The binder covers a patch of a bacterial HicB family antitoxin where a helix lies beside a loop and its neighbouring strands, with nonpolar side chains in the middle and charged ones around the rim. Every structure and binding outcome here comes from computation, with nothing measured.

Target: MMGLFFTIETEEEADGRWIAEVMEIPGALVYGSTSEDAVAKVQALALRVVAERLECGEESPELISVSFKAA

Starting antibody Fv: VH: EVQLVQSGAEVKKPGESLKISCKGSGYNFITSNIGWVRQMPGKGLEWMGIIKLFDSFTRYSPSFQGQVTISADKSITTAYLQWSSLKASDTAMYYCARSDLVKNPGAFDLWGQGTLVTVSS VL: DIVMTQTPLSSPVTLGQPASISCRSSQSLLYSNGINLLSWLQQRPGQPPRLLIYEASKRYSGVPDRFSGSGAGTDFTLKISRVEAEDVGVYYCMQSVQYPITFGGGTKVEIK

Backbone model:
């Protein structure tokens, strides 16, 4: 049984935009209008990365779960 | 074919505006980003900034913040680098490069052919 | 900013002999996932850069096995086991642990 666990960190920029980052994927950062919006978007991005990894053989085909934890 | 194709060489005068392009094809641009890299004649590589085509998330090197604009049109998988007012010191080769979040995150595994920008009076 | 320092600046090498290039960073390049985010690029004369090594030691697809990367933390090495004529060019290390992404100053490899 194989699971991926992602840690999300958020930060508010000076202009009021929020940034969310998945810490385990270098470069997985997004903007959102709120912290919740940014979190939803970075979760979507991470899931797209995992999906593509499965399709191209960069992720174990036995992967069963993907979990997100707020930092 | 997986490639980045940049717009052609430019000869400009100081004070003119310019927008150069980098069109990607043959890969998943949603899980990728495009960086811009300057190489002044006879010099090394300088990272100017990066953009994600998916949401236009952008970061600039402090050295280039406010000096250039990086933008994208995801409907045609194209990133742009633009100046509102060129200086002679902007004369350089400009490369775009892809970083893929999937296979080798943080590495630039695909490079455009370069766009030579010459700014002279 | 993470400063990347390459040595030597120039490496004239006899054809068929090894070359070794050092890259040192002002901060650790170990990312939160346990991977060193250090890449090596080759720029042949008149060409764009191309990726040789990523994650400090992984050879990119299509790169000959005479190229190898090693190191961790702040000290990294690119080795060419037997230099060929096509290896002439400038080699750059690059860190992608944090923004701004930064490069080493380059090492010119040439045949003497």

Binder residues are labelled HC (heavy chain) or LC (light chain), and unlabelled residues belong to the target. Numbering is sequential along each chain. Each step modifies the parent, the best design so far, and its replacements carry forward only if predicted binding improves.

The first step pairs HC Thr31→Arg with HC Leu101→Gly. The threonine touches Arg48, Val49 and Glu52, while the leucine nestles among Ile25, Gly27, Leu45 and Val49. With these replacements, predicted binding weakens sharply. No reliable pose emerges, perhaps because glycine vacates a nonpolar hollow while arginine brings positive charge near Arg48.

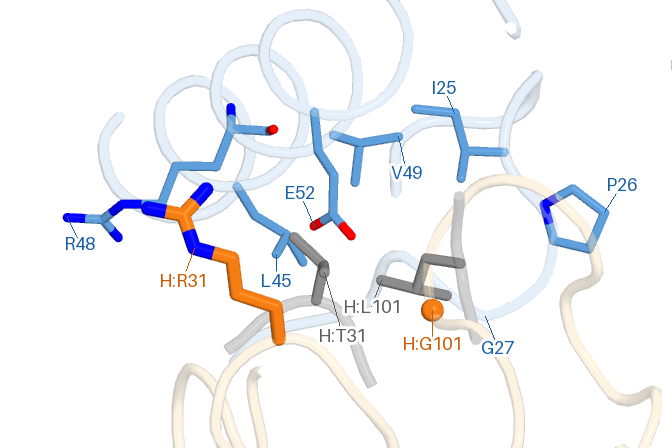
HC Leu101→Gly and HC Thr31→Arg on the parent's pose near Leu45 and Arg48, with old side chains gray, new ones orange and target residues blue. These views use one predicted model apiece and draw its polar contacts as dashes; some don't hold up in repeat predictions, and the text doesn't count them.

Next come HC Ser56→Tyr and HC Phe57→Tyr. The serine grazes Tyr31, and the phenylalanine lies against Ile19, Leu29, Val30 and Tyr31. The model reports impaired binding. HC Tyr56 finds no lasting contact, HC Tyr57 keeps only Leu29 and Tyr31, and HC Arg59 loses its salt bridge to Glu13. The added hydroxyl at HC 57 may suit this nonpolar surface poorly.

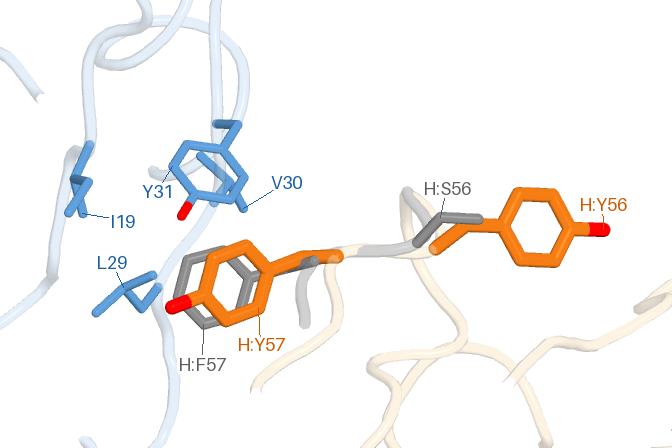
HC Phe57→Tyr and HC Ser56→Tyr beside Ile19, Leu29, Val30 and Tyr31.

HC Phe57→Tyr returns with HC Phe54→Leu, which replaces a ring resting on Arg48. Versus the parent, this pair is predicted to bind worse. The leucine makes no steady contact, HC Tyr57 lacks the Val30 contact, and the Glu13 bridge disappears again. Leucine may lack the ring's reach.

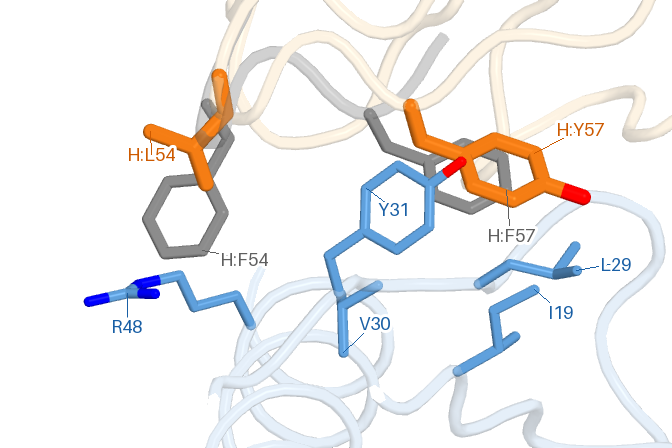
HC Phe57→Tyr and HC Phe54→Leu near Leu29, Tyr31 and Arg48.

HC Thr31→Ser trims a methyl group beside the helix, and LC Tyr31→Asn removes a ring from Met23 and Pro26. In sum, the prediction is a setback. The pose shifts, HC Ser31 and HC Asn28 let go of the helix, and LC Asn31 hydrogen-bonds to the Glu24 backbone. Lost packing at either site could be responsible.

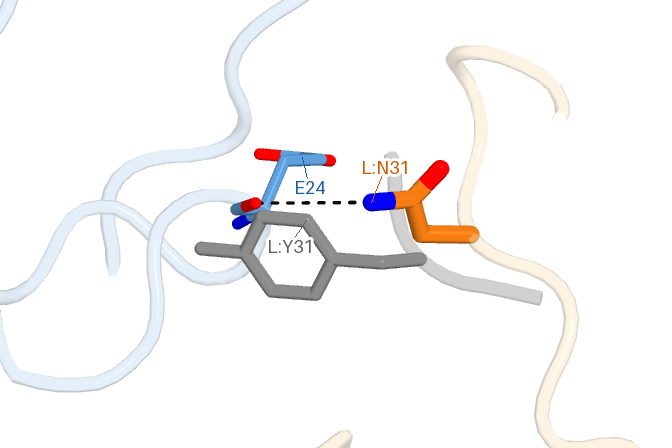
LC Tyr31→Asn near Glu24, with the parent laid onto the new pose.

HC Leu101→Asp revisits the hollow, alongside HC Pro105→Ile at a proline that leans on Pro26. Under these replacements, modelled binding is far worse. The binder cannot be placed with confidence; burying a carboxylate among nonpolar side chains is a likely cost.

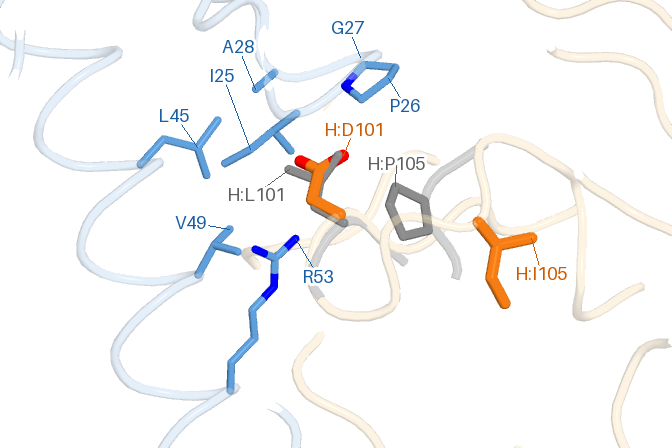
HC Leu101→Asp and HC Pro105→Ile near Ile25, Pro26, Leu45 and Val49.

HC Val102→Glu comes with HC Lys103→His. The valine contacts Val49, Glu52 and Arg53, and the lysine lies along Glu58. With this pair, predicted binding falls steeply. There is no dependable pose to inspect, but the new glutamate could be repelled by Glu52.

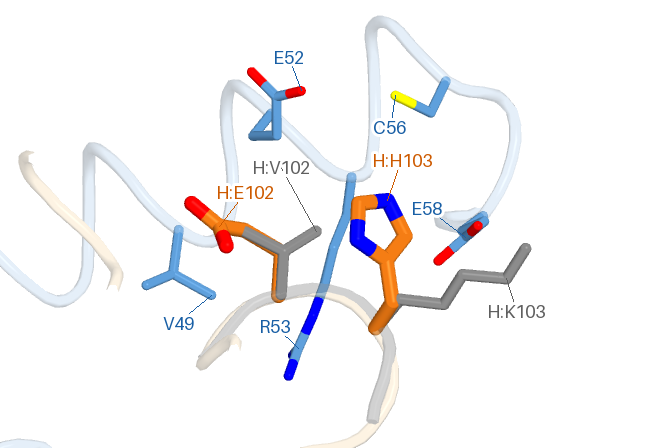
HC Val102→Glu and HC Lys103→His near Glu52, Arg53 and Glu58.

HC Arg59→Trp replaces a polar partner of Glu13 and Tyr31, while HC Lys103→Ala shortens the side chain beside Glu58. The model points to weaker binding. Alanine still touches Glu58, but tryptophan finds no stable partner. Removing positive charges from beside these glutamates may explain the decline.

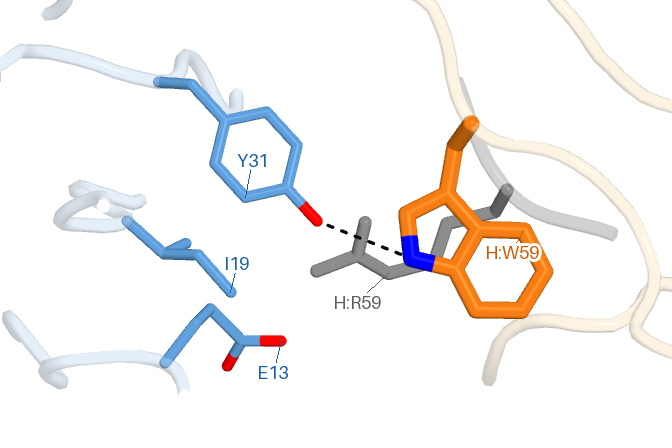
HC Arg59→Trp beside Glu13, Ile19 and Tyr31.

HC Val102→Leu and HC Lys103→Pro again alter the residues facing Arg53 and Glu58. Versus the parent, the variant is expected to bind far worse. No convincing pose forms. Leucine's different shape or proline's rigidity might disturb a loop whose backbone hydrogen-bonds to Arg53.

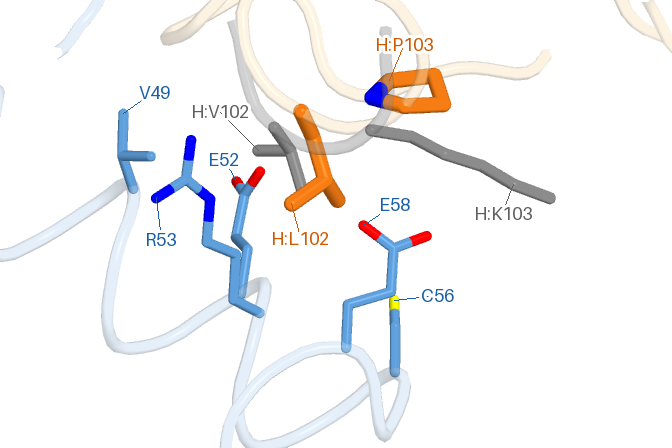
HC Val102→Leu and HC Lys103→Pro near Val49, Arg53 and Glu58.

HC Thr58→Trp changes a residue whose backbone bonds to Tyr31, and HC Leu101→Tyr enlarges the occupant of the hollow. The computed verdict is a setback. Tryptophan keeps that bond and adds packing against Arg17 and Tyr31; the new tyrosine bonds to the Gly27 backbone but loses Ile25. The hollow may prefer leucine's shape, though the contacts do not settle this.

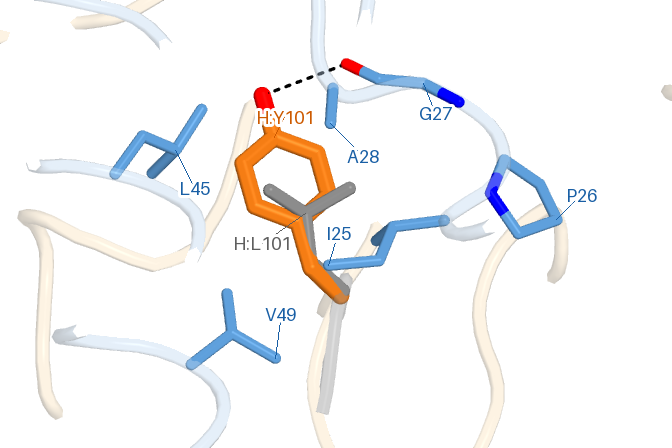
HC Leu101→Tyr among Ile25, Gly27, Leu45 and Val49.

HC Asp55→Phe is paired with HC Pro105→Leu. The aspartate touches Val30 and hydrogen-bonds to the Tyr31 backbone, while the proline meets Pro26. Under this pair, predicted binding is worse. Phenylalanine reaches Val30, Lys41 and Leu45, and leucine loses Pro26. The added packing apparently cannot repay the lost hydrogen bond, the lost proline, or both.

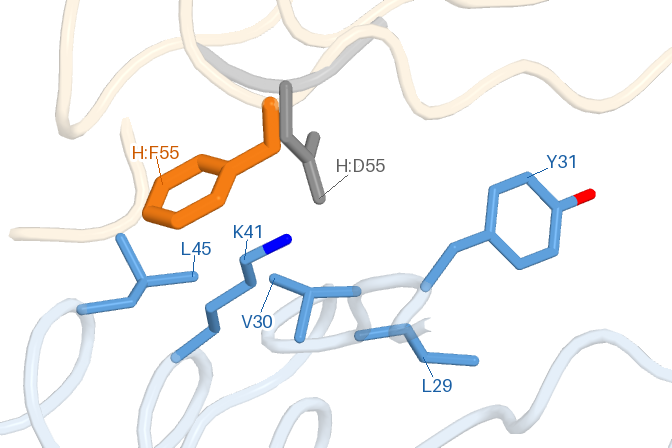
HC Asp55→Phe near Val30, Tyr31, Lys41 and Leu45.

HC Thr58→Val, beside Tyr31, accompanies another try of HC Val102→Glu against the helix. With both, computed binding drops greatly. The pose is again unresolved. Both variants carrying this glutamate fare badly, which casts suspicion on it without isolating it.

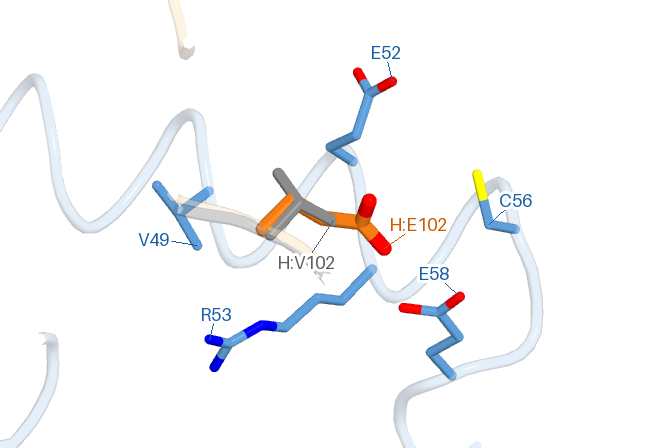
HC Val102→Glu near Val49, Glu52 and Arg53.

HC Lys52→Phe comes with HC Ser99→Met. The lysine bonds to the Gly27 backbone and touches Leu29; the serine has no regular target contact. The model reports improved binding, making this the new parent. Phenylalanine covers Gly27 and Leu29, methionine brushes Pro26 and Gly27, and HC Asn33 now bonds to the Gly27 backbone. Packing appears at Lys41 and Arg48, although the Glu13 bridge is among the losses. A ring plausibly suits this nonpolar patch better than a charge, but either replacement may contribute.

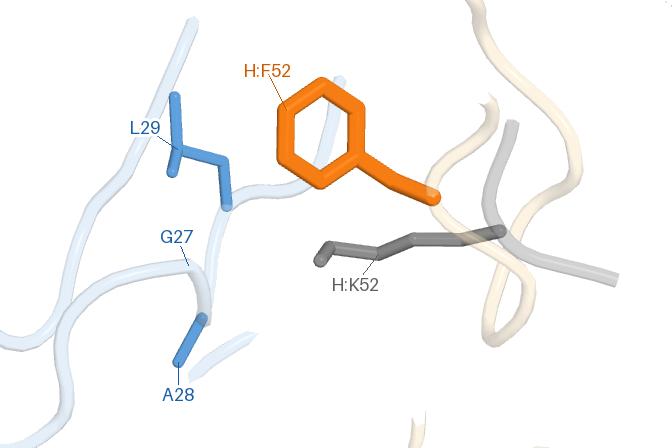
HC Lys52→Phe beside Gly27, Ala28 and Leu29.

On this parent, LC Ser32→Phe changes a residue that skims Met23, and LC Ile35→Lys one without steady contact. Versus the parent, the pair is predicted to bind about equally well. The ring meets Thr7, Met23 and Glu24, while lysine stays unengaged. Extra packing at this edge may be worth little.

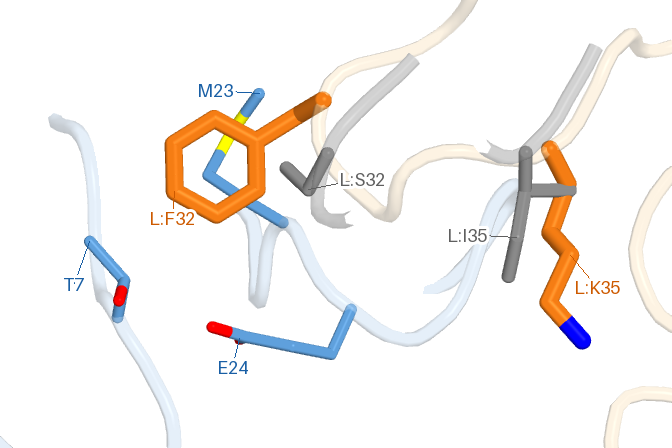
LC Ser32→Phe and LC Ile35→Lys with Thr7, Met23 and Glu24.

HC Pro105→Val and LC Tyr31→Trp alter residues touching Pro26, the tyrosine also reaching Met23. Overall, the prediction is a neutral change. Valine loses Pro26, whereas tryptophan keeps the old packing and adds Glu21 and a bond to the Met23 backbone. HC Asn104 also engages Glu24 and Ile25, so gains and losses may cancel.

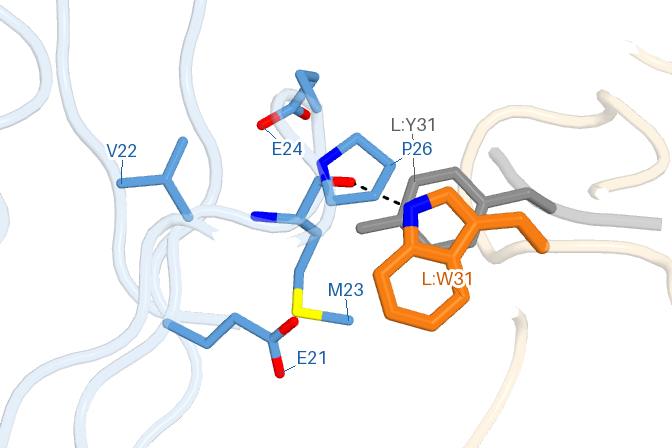
LC Tyr31→Trp near Glu21, Met23 and Pro26.

HC Asn28→Asp replaces a hydrogen-bond partner of Glu52, and LC Ser32→Ile revisits the edge by Met23. Under these replacements, modelled binding is essentially unaffected. Aspartate sits near the like-charged Glu52, and isoleucine contacts Met23 and Glu24. These effects may be small or offsetting.

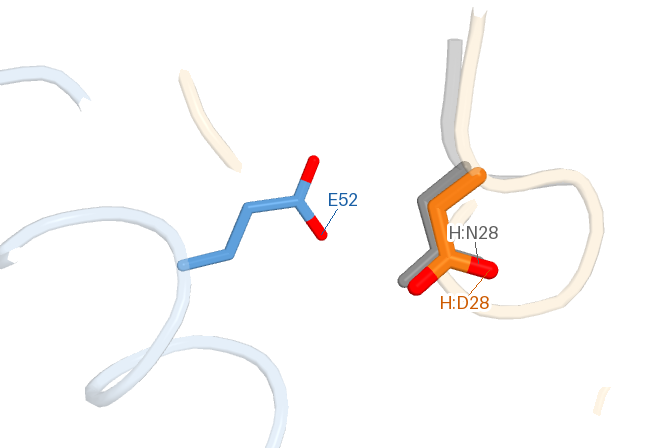
HC Asn28→Asp beside Glu52.

HC Phe57→Gly removes a ring now resting on Leu29 and Tyr31, while HC Asp100→Pro changes a residue with no steady contact. With this pair, predicted binding improves, and the variant becomes the parent. Glycine only grazes Tyr31 and proline remains unengaged, but HC Phe52 trades Gly27 for Tyr31, and HC Lys103 forms a salt bridge with Glu58. Glycine may make room for HC Phe52, and proline may stiffen its loop; their shares cannot be separated.

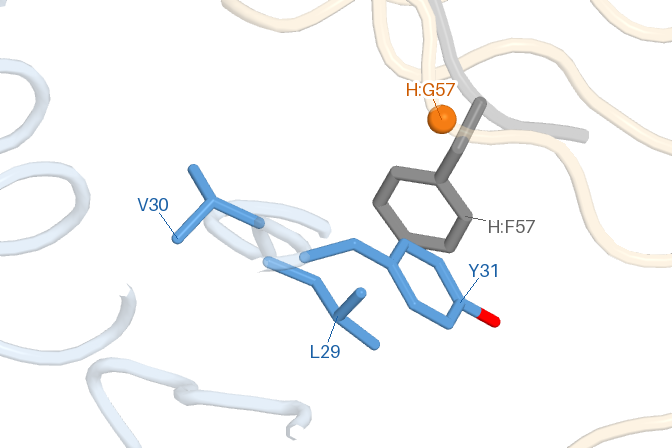
HC Phe57→Gly beside Leu29, Val30 and Tyr31.

HC Asn104→Ser alters a residue without a stable partner, and LC Asn33→Gln one that brushes Glu24 and Pro26. The model shows essentially unaltered binding. Serine stays free, while glutamine rests against Glu24, a contact probably too peripheral to matter much.

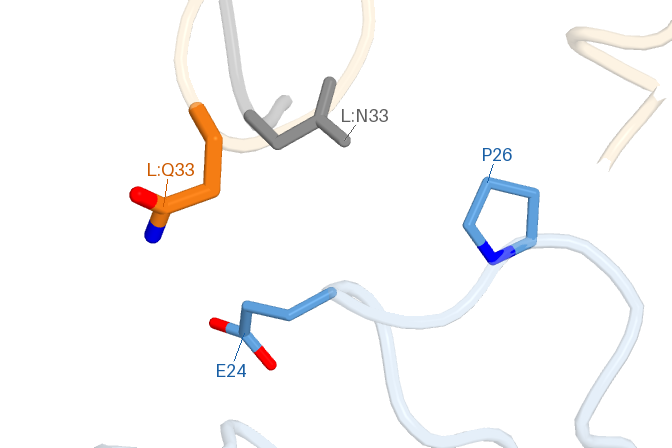
LC Asn33→Gln near Glu24 and Pro26.

LC Asn33→Gln is then combined with HC Lys103→Ser, at the lysine bridging to Glu58. Versus the parent, expected binding is about the same. Glutamine again meets Glu24, and serine scarcely reaches Glu58, suggesting that the bridge is dispensable here.

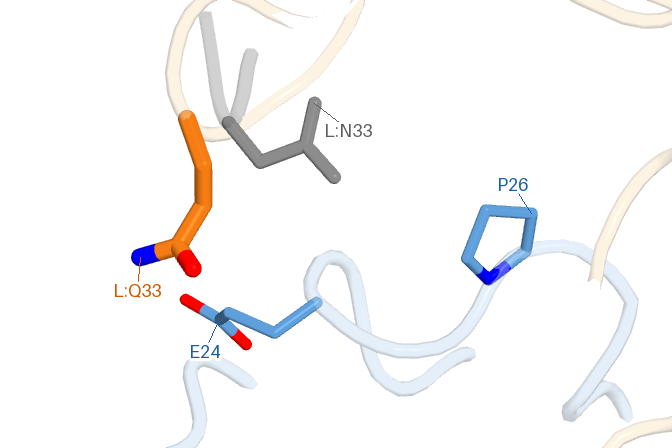
LC Asn33→Gln in this variant, with Glu24 and Pro26.

The best design overall carries HC Lys52→Phe, HC Phe57→Gly, HC Ser99→Met and HC Asp100→Pro. It is predicted to bind far better than the starting antibody, with a confidently modelled interface.

Its sequence: VH: EVQLVQSGAEVKKPGESLKISCKGSGYNFITSNIGWVRQMPGKGLEWMGIIFLFDSGTRYSPSFQGQVTISADKSITTAYLQWSSLKASDTAMYYCARMPLVKNPGAFDLWGQGTLVTVSS VL: DIVMTQTPLSSPVTLGQPASISCRSSQSLLYSNGINLLSWLQQRPGQPPRLLIYEASKRYSGVPDRFSGSGAGTDFTLKISRVEAEDVGVYYCMQSVQYPITFGGGTKVEIK

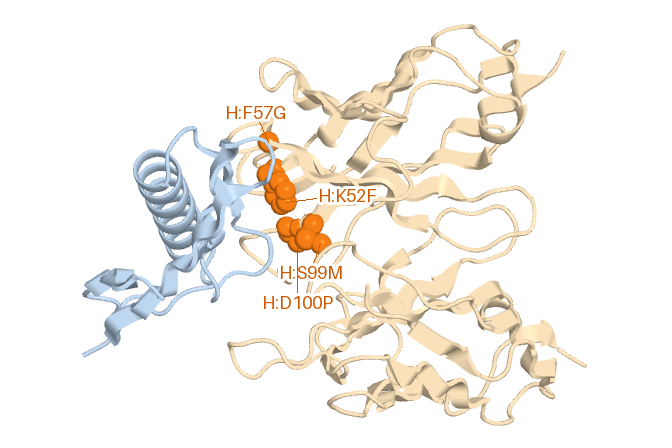
The whole complex, with the target pale blue, the binder pale orange and changed side chains as orange spheres.

The predictions favor a nonpolar core: HC Leu101 in the hollow between Ile25, Leu45 and Val49, and HC Val102 against the helix, both with backbones bonded to Arg53. HC Thr31 and HC Phe54 extend the helix contact. Along the strand, they favor aromatic HC Phe52 over Leu29 and Tyr31, accompanied by HC Gly57, HC Met99 and HC Pro100, with polar HC Asn33 and HC Asp55 bonding to the target's backbone. An aromatic residue at LC 31 covers Met23 and Pro26.

Judging from paired replacements, the predictions disfavor glycine, aspartate or tyrosine at HC 101, glutamate at HC 102, the HC Leu102 and HC Pro103 combination, and tyrosine at HC 57. Extra packing from LC 32 or LC 33 brings no clear computed gain, and individual salt bridges at the rim appear to matter less than the fit of the core.